The target was the phosphatase-like domain-containing, beta-lactamase hydrolase-like protein from Alphaproteobacteria: MDDRSLTPDFSVSPQLEPADLGVAARQGYRTIIINRPDGEGDQPGAAEMSEAGRRHGLNVRYVPVNCGEITDSELAAFQEVALNLPGPILAYCRTGTRSAMLWALSQAGHLSTDAILSTAKQAGYDLEGLRPRLDAMSPAVAGTGQGALHG

The starting design was a 92-residue minibinder: GIERLEEFLKILEEFEEKIKNTKLSAEEFKKIMKEVKSEVKKYNPDSNLKYMFKDSRLSSYKIEETRRFFLETLVRIYKRKVIAEMRRERRQ

Folding the sequences together gives this model.
């Protein structure tokens, strides 16, 4: 399992397999977020992953995010899950990049843009393209202003 | 027992105060992380947090704000774990 921590409470990963969910549970993860849409590739679907996670006592939620620019609706759905379910959270898509972008957008107003992008880069994700959007969100974005999202 | 958990909770609260009152240079961040790792190992090792304590990864935090955010979150996670465990112990 190639999980990459952004914070102690939130990590991202490339595509997971059902067997990885037992590993995730033993490592202390409480919540799995599936950001990869069903049918995007030849991968285990959300229903199969959800069932595998539940067998290990994990909270599993399907929050699909399409390739390209993350929509406000996708961000809001992610934030609702991340705020209401226990961490540590492991989120995944194909490479982990979309999951890292969701985290980054959720930190606007709580961390500076530089801190957000530096944190992602340390985990192996170059999210510099988000800088204009993060800068625009900096002053008091209510939907992302809840700093307890990842700790 | 519960006395051991109370001692660890007090140690975690001391870390919170230290983090609030300390400028987190790269050197001070590594020092505090090492101290937290030592206390966490006494309490309970965690495979996920093993990755987070890797020296090479900790050296990559170049902004004081990211160092502070990481430490604050780490301590908060362990406080939640200890408090939950204390609640279970008190029920028995």
């Amino acid at each position: 399992m190639d999980d990459r921590s952004l914070t102690p409470d939130f990590s991202v990963s490339p595509q997971l397999e059902p067997a990885d969910l037992g590993v995730a549970a033993r490592q202390g993860y409480r919540t799995i977020i599936i950001n990869r849409p069903d049918g995007e590739g030849d991968q285990p679907g959300a229903a199969e992953m959800s069932e595998a996670g539940r067998r290990h006592g994990l909270n599993v939620r399907y929050v699909p995010v399409n390739c390209g620019e993350i929509t406000d609706s996708e961000l809001a759905a992610f934030q609702e899950v991340a705020l209401n379910l226990p961490g540590p959270i492991l989120a995944y898509c194909r490479t982990g990049t979309r999951s890292a972008m969701l985290w980054a957008l959720s930190q606007a107003g709580h961390l500076s843009t530089d801190a957000i992008l530096s944190t992602a880069k340390q985990a192996g994700y170059d999210l510099e393209g988000l800088r204009p959007r993060l800068d625009a969100m900096s002053p008091a974005v209510a939907g992302t202003g809840q700093g307890a999202l990842h700790g | 027992g519960i006395e051991r958990l109370e001692e660890f909770l007090k140690i975690l609260e001391e870390f919170e105060e230290k983090i609030k009152n300390t400028k987190l240079s790269a050197e001070e961040f590594k020092k505090i992380m090492k101290e937290v790792k030592s206390e966490v190992k006494k309490y309970n090792p965690d495979s996920n947090l093993k990755y987070m304590f890797k020296d090479s990864r900790l050296s990559s935090y170049k902004i004081e704000e990211t160092r502070r955010f990481f430490l604050e979150t780490l301590v908060r996670i362990y406080k939640r774990k200890v408090i939950a465990e204390m609640r279970r112990e008190r029920r028995q």

The site included a loop around target Pro8 and a largely helical stretch from target Leu111 to Gln122. The binder's fourth helix lay across both, with Phe70, Thr73, Leu74 and Ile77 gathered around the proline. All structures and binding outcomes here were computed, and none came from an experiment. Each variant was built on and compared with the best design so far, called the reference.

The first variant, Ile63Leu with Phe70Tyr and Arg76Ser, was predicted to perform worse than the starting design. Binder Ile63 had rested against target Asp114 and Ser118, and Phe70 against target Thr7 and Pro8, while Arg76 only grazed the target. The variant could not be placed reliably, so the cause remained unclear.

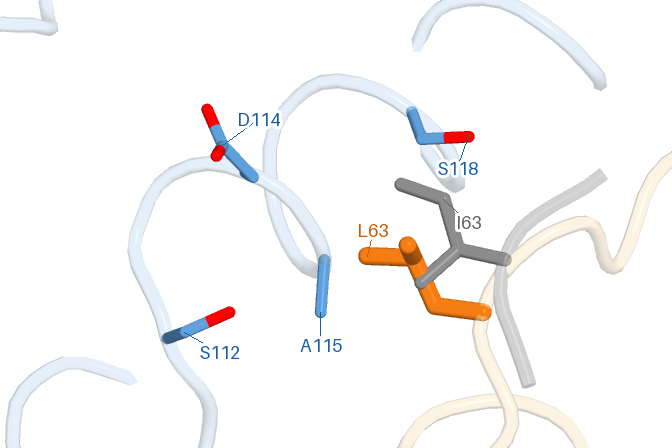
Ile63Leu near target Asp114, Ala115 and Ser118, with the old side chain gray, the new one orange and target residues blue. Only one of the repeated predictions is pictured each time, with dashes for its possible hydrogen bonds; some don't hold up in repeat predictions, and the text doesn't count them.

The Arg57Asn, Ser60Thr and Phe70Trp variant also fared worse in the prediction. Binder Arg57 had hydrogen bonded to the backbone of target Ser5, which a shorter asparagine might not reach. Without a dependable model of the complex, that was only a guess.

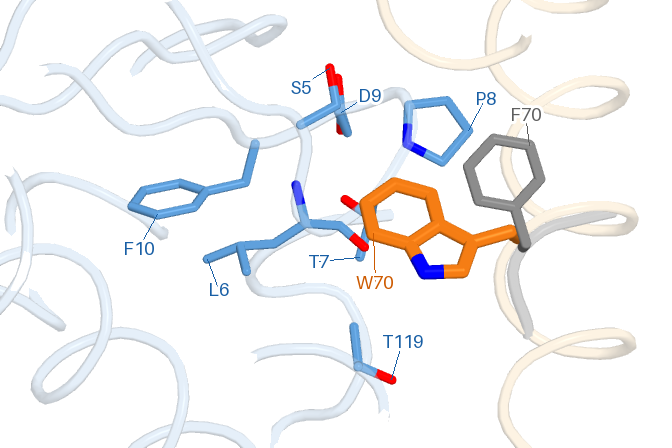
Phe70Trp, with the designs superimposed, beside target Ser5 through Phe10.

Pairing Tyr51Val with Phe70Trp raised predicted binding greatly, and this variant became the reference. The binder shifted on the target. Where Tyr51 had only brushed target Asp3, the compact valine nestled against target Gln27, Tyr29 and Pro88. Tryptophan's broader ring kept target Thr7 and Pro8 and added Leu6. Binder Lys54 also gained a salt bridge to target Asp3, and binder Asn48 a hydrogen bond to the backbone of target Gly28. Since Phe70Trp had just appeared in a losing variant, its value probably depended on its company.

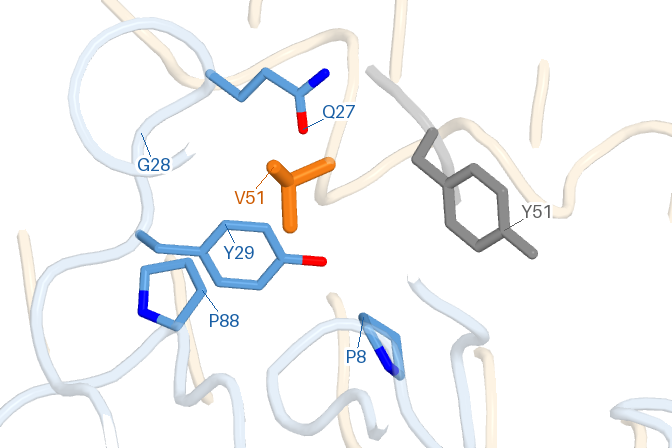
Tyr51Val, with the designs superimposed, near target Gln27, Tyr29 and Pro88.

With Met52Leu, Ser59Met, Phe69Tyr and Ile77Ser, the binder ended up with weaker predicted binding. The new hydroxyls both found partners, Tyr69 with target Gln107 and Ser77 with target Asp9. However, binder Asn48 lost its hydrogen bond, and binder Tyr61 came away from target Gln122. New hydrogen bonds need not pay off, because polar groups give up water to form them, but the contacts identified no single culprit.

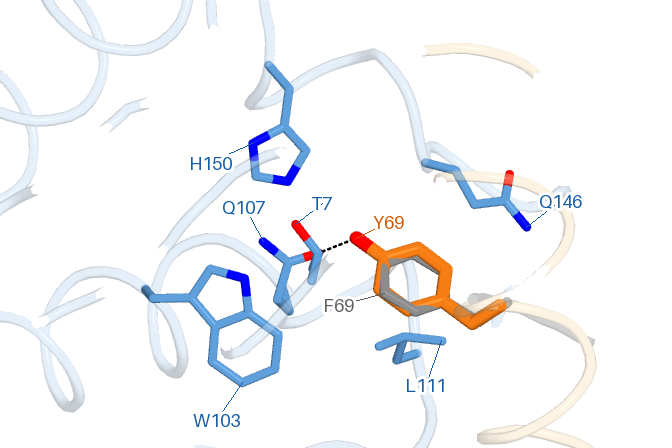
Phe69Tyr among target Thr7, Gln107 and Leu111.

Modeling suggested that, upon Met52Glu, Tyr61Ser and Glu65Leu, the binder lost a great deal of affinity. No convincing complex emerged. Leucine could not reproduce the side-chain hydrogen bonding of binder Glu65 with target Ser112, and serine lacked the ring that had met target Gln122. Glutamate also put a charge where methionine had touched the target's nonpolar Pro8. Any of these could have hurt.

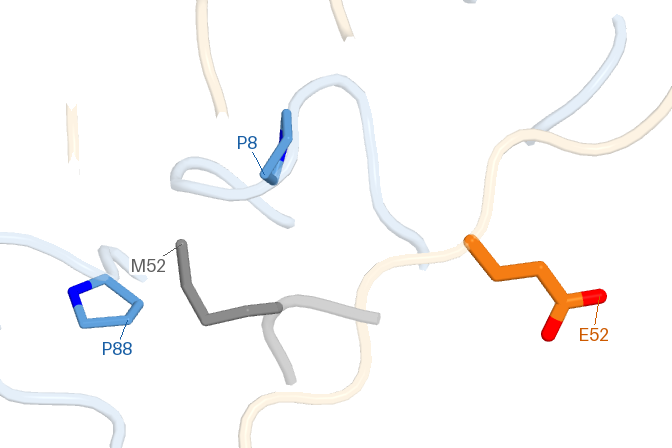
Met52Glu, with the designs superimposed, beside target Pro8 and Pro88.

Next came Ile63Ser, Leu74Ala and Ile77Thr, which appeared to impair modeled binding severely. The original residues had touched target Ala115, Pro8 and Asp9, respectively. All three replacements were smaller and two were polar, so lost hydrophobic surface was a plausible explanation, though the variant's placement was too uncertain to check.

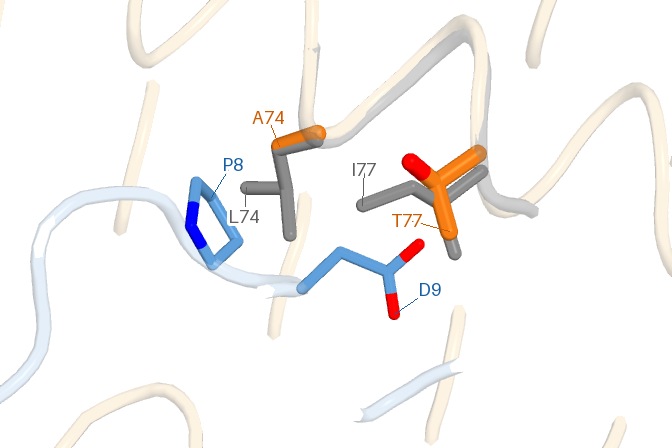
Ile77Thr and Leu74Ala, with the designs superimposed, near target Pro8 and Asp9.

The form carrying Ile63Pro and Thr73Ile was predicted to perform far worse than the reference. Proline restricted a binder loop beside target Ala115, while isoleucine removed a hydroxyl beside target Pro8. With no trustworthy bound structure, the contacts could not explain the drop.

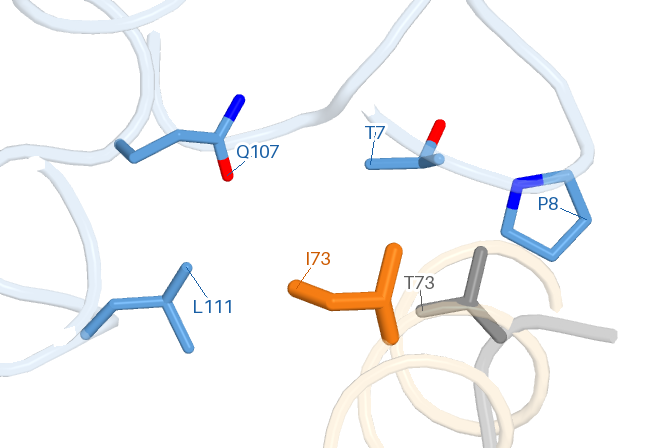
Thr73Ile near target Thr7, Pro8, Gln107 and Leu111.

The Lys62Val, Phe69Tyr, Thr73Ile and Lys81Arg variant performed better in the prediction and became the reference. Val62 settled against target Gln122, where lysine had made no lasting contact. Tyr69 hydrogen bonded to target Gln107 while staying against Leu111, and Ile73 reached target Thr7 and Gly151 as well as Pro8. Arg81 remained peripheral. Broader nonpolar contact may have helped, but Phe69Tyr and Thr73Ile had each been in a losing variant, so the credit belonged to the combination.

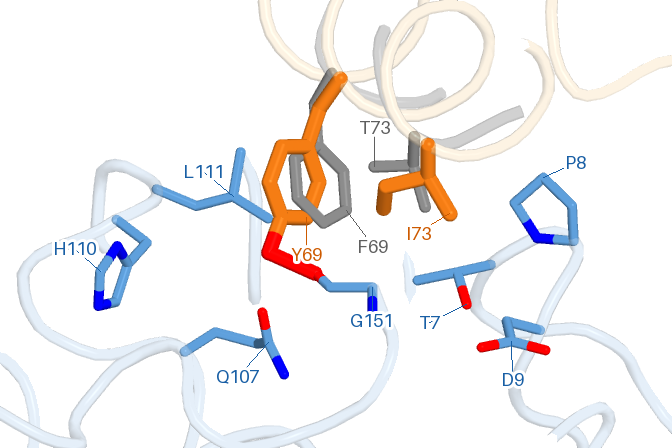
Phe69Tyr and Thr73Ile among target Thr7, Pro8, Gln107, Leu111 and Gly151.

Together, Met52Leu, Ser59Met, Ile63Pro and Ala84Glu raised predicted binding, and all four were carried forward. Glu84 formed a salt bridge with target Arg30, an interaction unavailable to alanine. Leu52 kept target Pro8, Pro63 kept target Ala115, and Met59 found no consistent partner. Binder Lys50 and Asp55 gained hydrogen bonds to the target backbone at Gln27 and Ser5, respectively. These polar links offered a likely explanation, and proline was evidently tolerable at binder position 63.

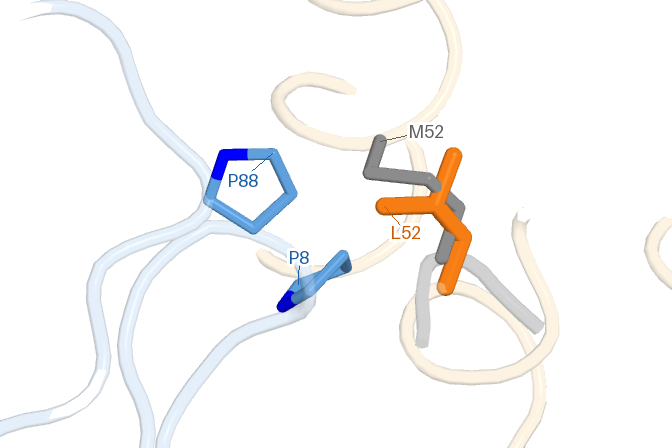
Met52Leu beside target Pro8 and Pro88.

As for Val51Ile, Asp55Ser, Leu74His and Glu84Pro, the binder ended up far worse in predicted binding, with no reliable placement. Proline removed the charge that had paired with target Arg30 and may have distorted the fourth helix. Histidine brought polarity to a contact with target Pro8, and serine shortened the residue holding target Ser5. Even isoleucine's extra carbon might have crowded valine's niche by target Tyr29.

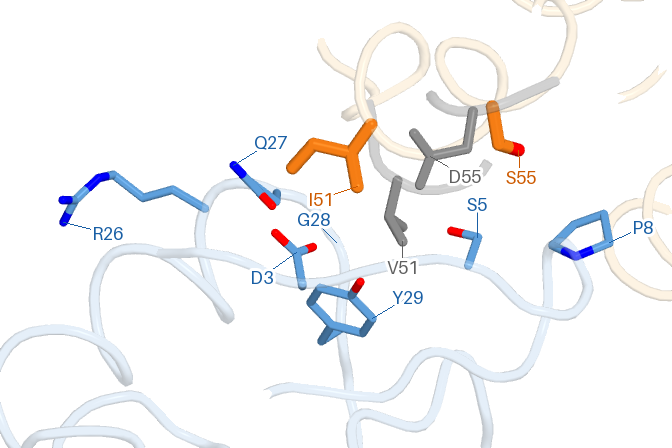
Val51Ile and Asp55Ser, with the designs superimposed, near target Ser5, Gln27 and Tyr29.

Modeling suggested that, after Ser60Leu and Tyr61Gly, the binder retained about the same affinity, so the reference stayed. Binder position 60 made no stable contact either way. Glycine gave up most of the ring's contact with target Gln122, while binder Leu58 picked up target Ala123 and binder Asp55 gained a further hydrogen bond to target Ser5. Either the ring contributed little or these adjustments compensated.

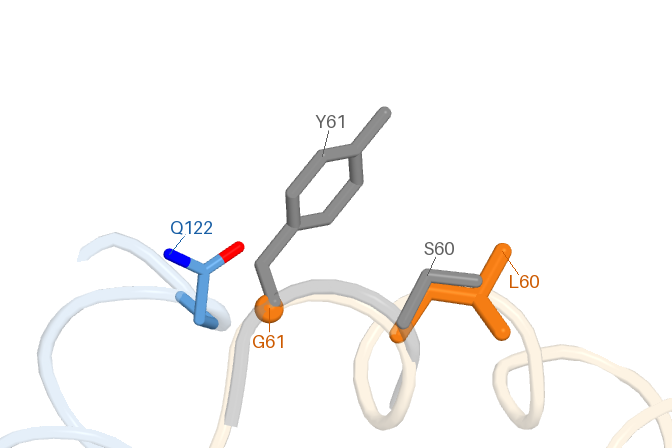
Tyr61Gly and Ser60Leu beside target Gln122.

The next model combined Val51Leu, Leu58Asn, Trp70Phe and Arg81Asp, and it appeared to impair binding severely. Val51 had fitted against target Gln27, Gly28, Tyr29 and Pro88, with a backbone hydrogen bond to Gln27. Leucine, longer and branched farther from the backbone, held none of these. Phe70 lost target Ser5 and Leu6, and Asn58 only skimmed target Gln122. Removing the positive charge of binder Arg81 from beside target Arg30 did not rescue the combination.

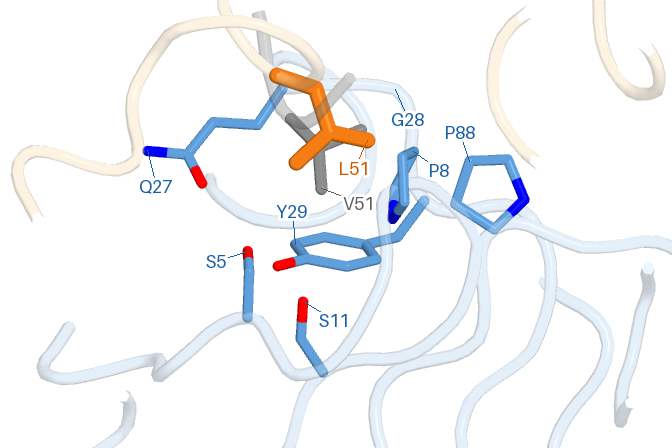
Val51Leu near target Gln27, Gly28, Tyr29 and Pro88.

The Leu58Arg, Thr66Ala and Ile77Thr form was predicted to outperform the reference and replaced it. Arg58 kept leucine's contact with target Gln122, hydrogen bonded to that residue's backbone and reached target Ala123. A long stem with a polar tip seemed to suit this spot, despite the like charge of target Arg4 nearby. The smaller Ala66 and Thr77 loosened their contacts with target Thr119 and Asp9, respectively, making arginine the likeliest contributor, although it was never tested alone.

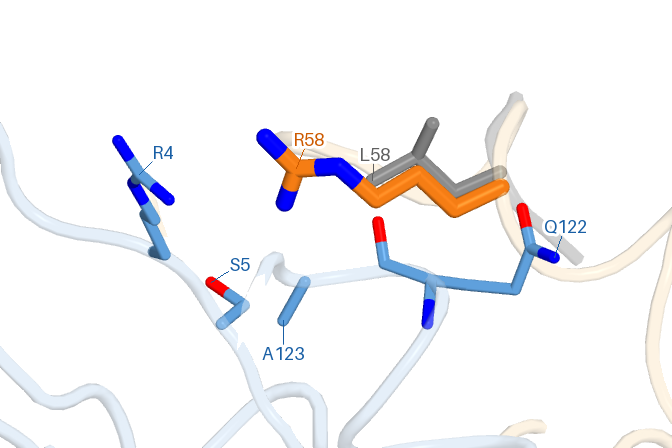
Leu58Arg among target Arg4, Ser5, Gln122 and Ala123.

The Ala66Gln, Tyr69Val and Ile73Tyr variant performed far worse in the prediction and yielded no credible bound arrangement. Valine could not supply the hydrogen bond from binder Tyr69 to target Gln107. A tyrosine may also have been too bulky for the space that binder Ile73 had filled against target Thr7, Pro8, Asp9 and Gly151.

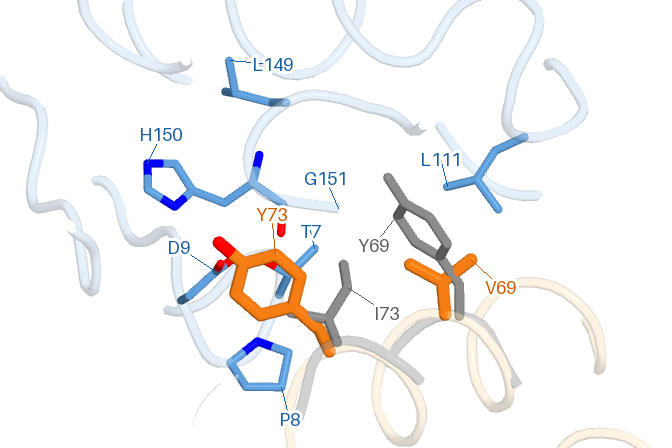
Ile73Tyr and Tyr69Val, with the designs superimposed, near target Thr7, Pro8 and Leu111.

Introducing Arg58Gly, Met59Lys and Ala66Ile lowered predicted binding sharply. Glycine surrendered arginine's hydrogen bond and most of its contact around target Gln122, and may have loosened the binder's third helix. Lys59 made only glancing contacts. Ile66 did meet target Ala115, but binder Lys54, Tyr61 and Val62 lost their holds on target Ser5, Gln122 and Ser118, respectively, suggesting a wider disturbance.

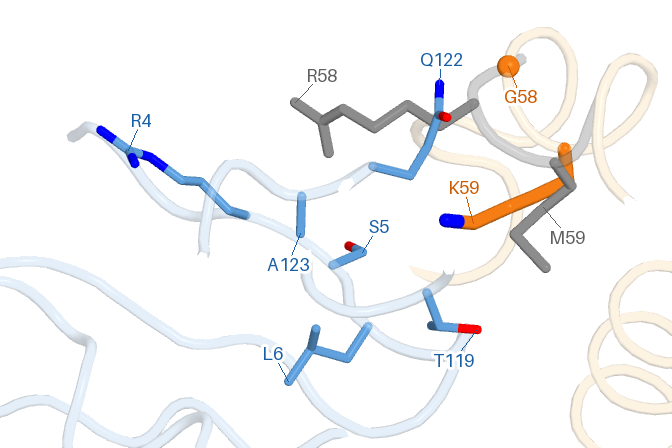
Arg58Gly and Met59Lys near target Arg4, Ser5, Thr119 and Gln122.

With Asp55Asn and Trp70Phe, the binder ended up binding worse in the model. Asparagine, similar in size but uncharged, lost aspartate's hydrogen bond to the backbone of target Ser5, and binder Lys54 lost its own bond to that serine. Phenylalanine again covered only target Thr7 and Pro8. Both substitutions thinned the same patch, so their effects could not be separated.

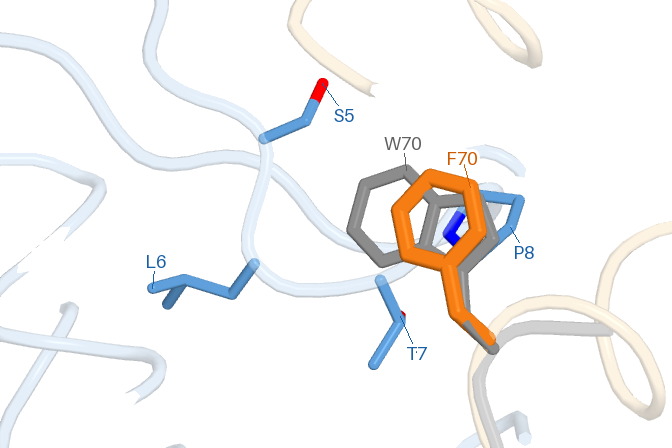
Trp70Phe beside target Ser5, Leu6, Thr7 and Pro8.

The best design overall was the variant that added Leu58Arg, Thr66Ala and Ile77Thr. It also carried Tyr51Val, Met52Leu, Ser59Met, Lys62Val, Ile63Pro, Phe69Tyr, Phe70Trp, Thr73Ile, Lys81Arg and Ala84Glu. Its interface was modeled with confidence, and it was predicted to bind far better than the start.

Its sequence was: GIERLEEFLKILEEFEEKIKNTKLSAEEFKKIMKEVKSEVKKYNPDSNLKVLFKDSRRMSYVPEEARRYWLEILVRTYKRRVIEEMRRERRQ

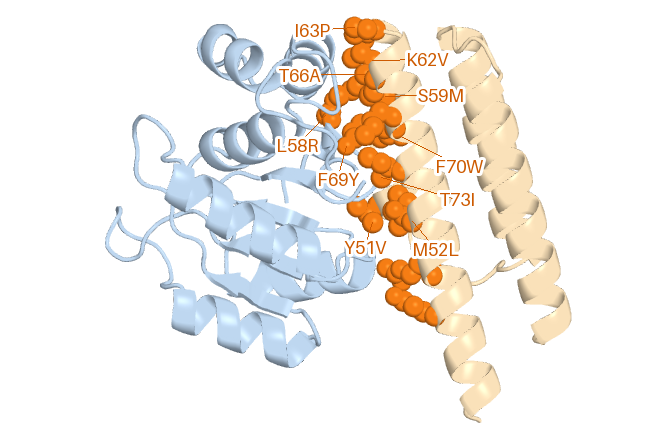
The whole final complex, with the target pale blue, the binder pale orange and side chains that differ from the start as orange spheres.

The predictions favored a binder that wrapped the target's Ser5 to Pro8 stretch in nonpolar side chains: a broad tryptophan at binder position 70, isoleucine at 73 and leucines at 52 and 74. To one side, they favored a compact valine at binder position 51, against target Gln27, Tyr29 and Pro88. To the other, binder Val62 and Pro63 lay along the target helix, with a long arginine at 58 reaching target Gln122.

Around that core, the favored design paired binder Lys54 with target Asp3, Asp55 with target Ser5, Glu65 with target Ser112, Tyr69 with target Gln107 and Glu84 with target Arg30. Binder positions 60 and 61 seemed more forgiving.

The predictions disfavored variants that enlarged binder Val51, shrank Trp70, put glycine at 58 or an aromatic ring at 73, placed polar side chains at 52 or 74, or stripped away those polar partners. Because every substitution came with others, these preferences held for combinations, and several substitutions that lost in one setting were kept in another.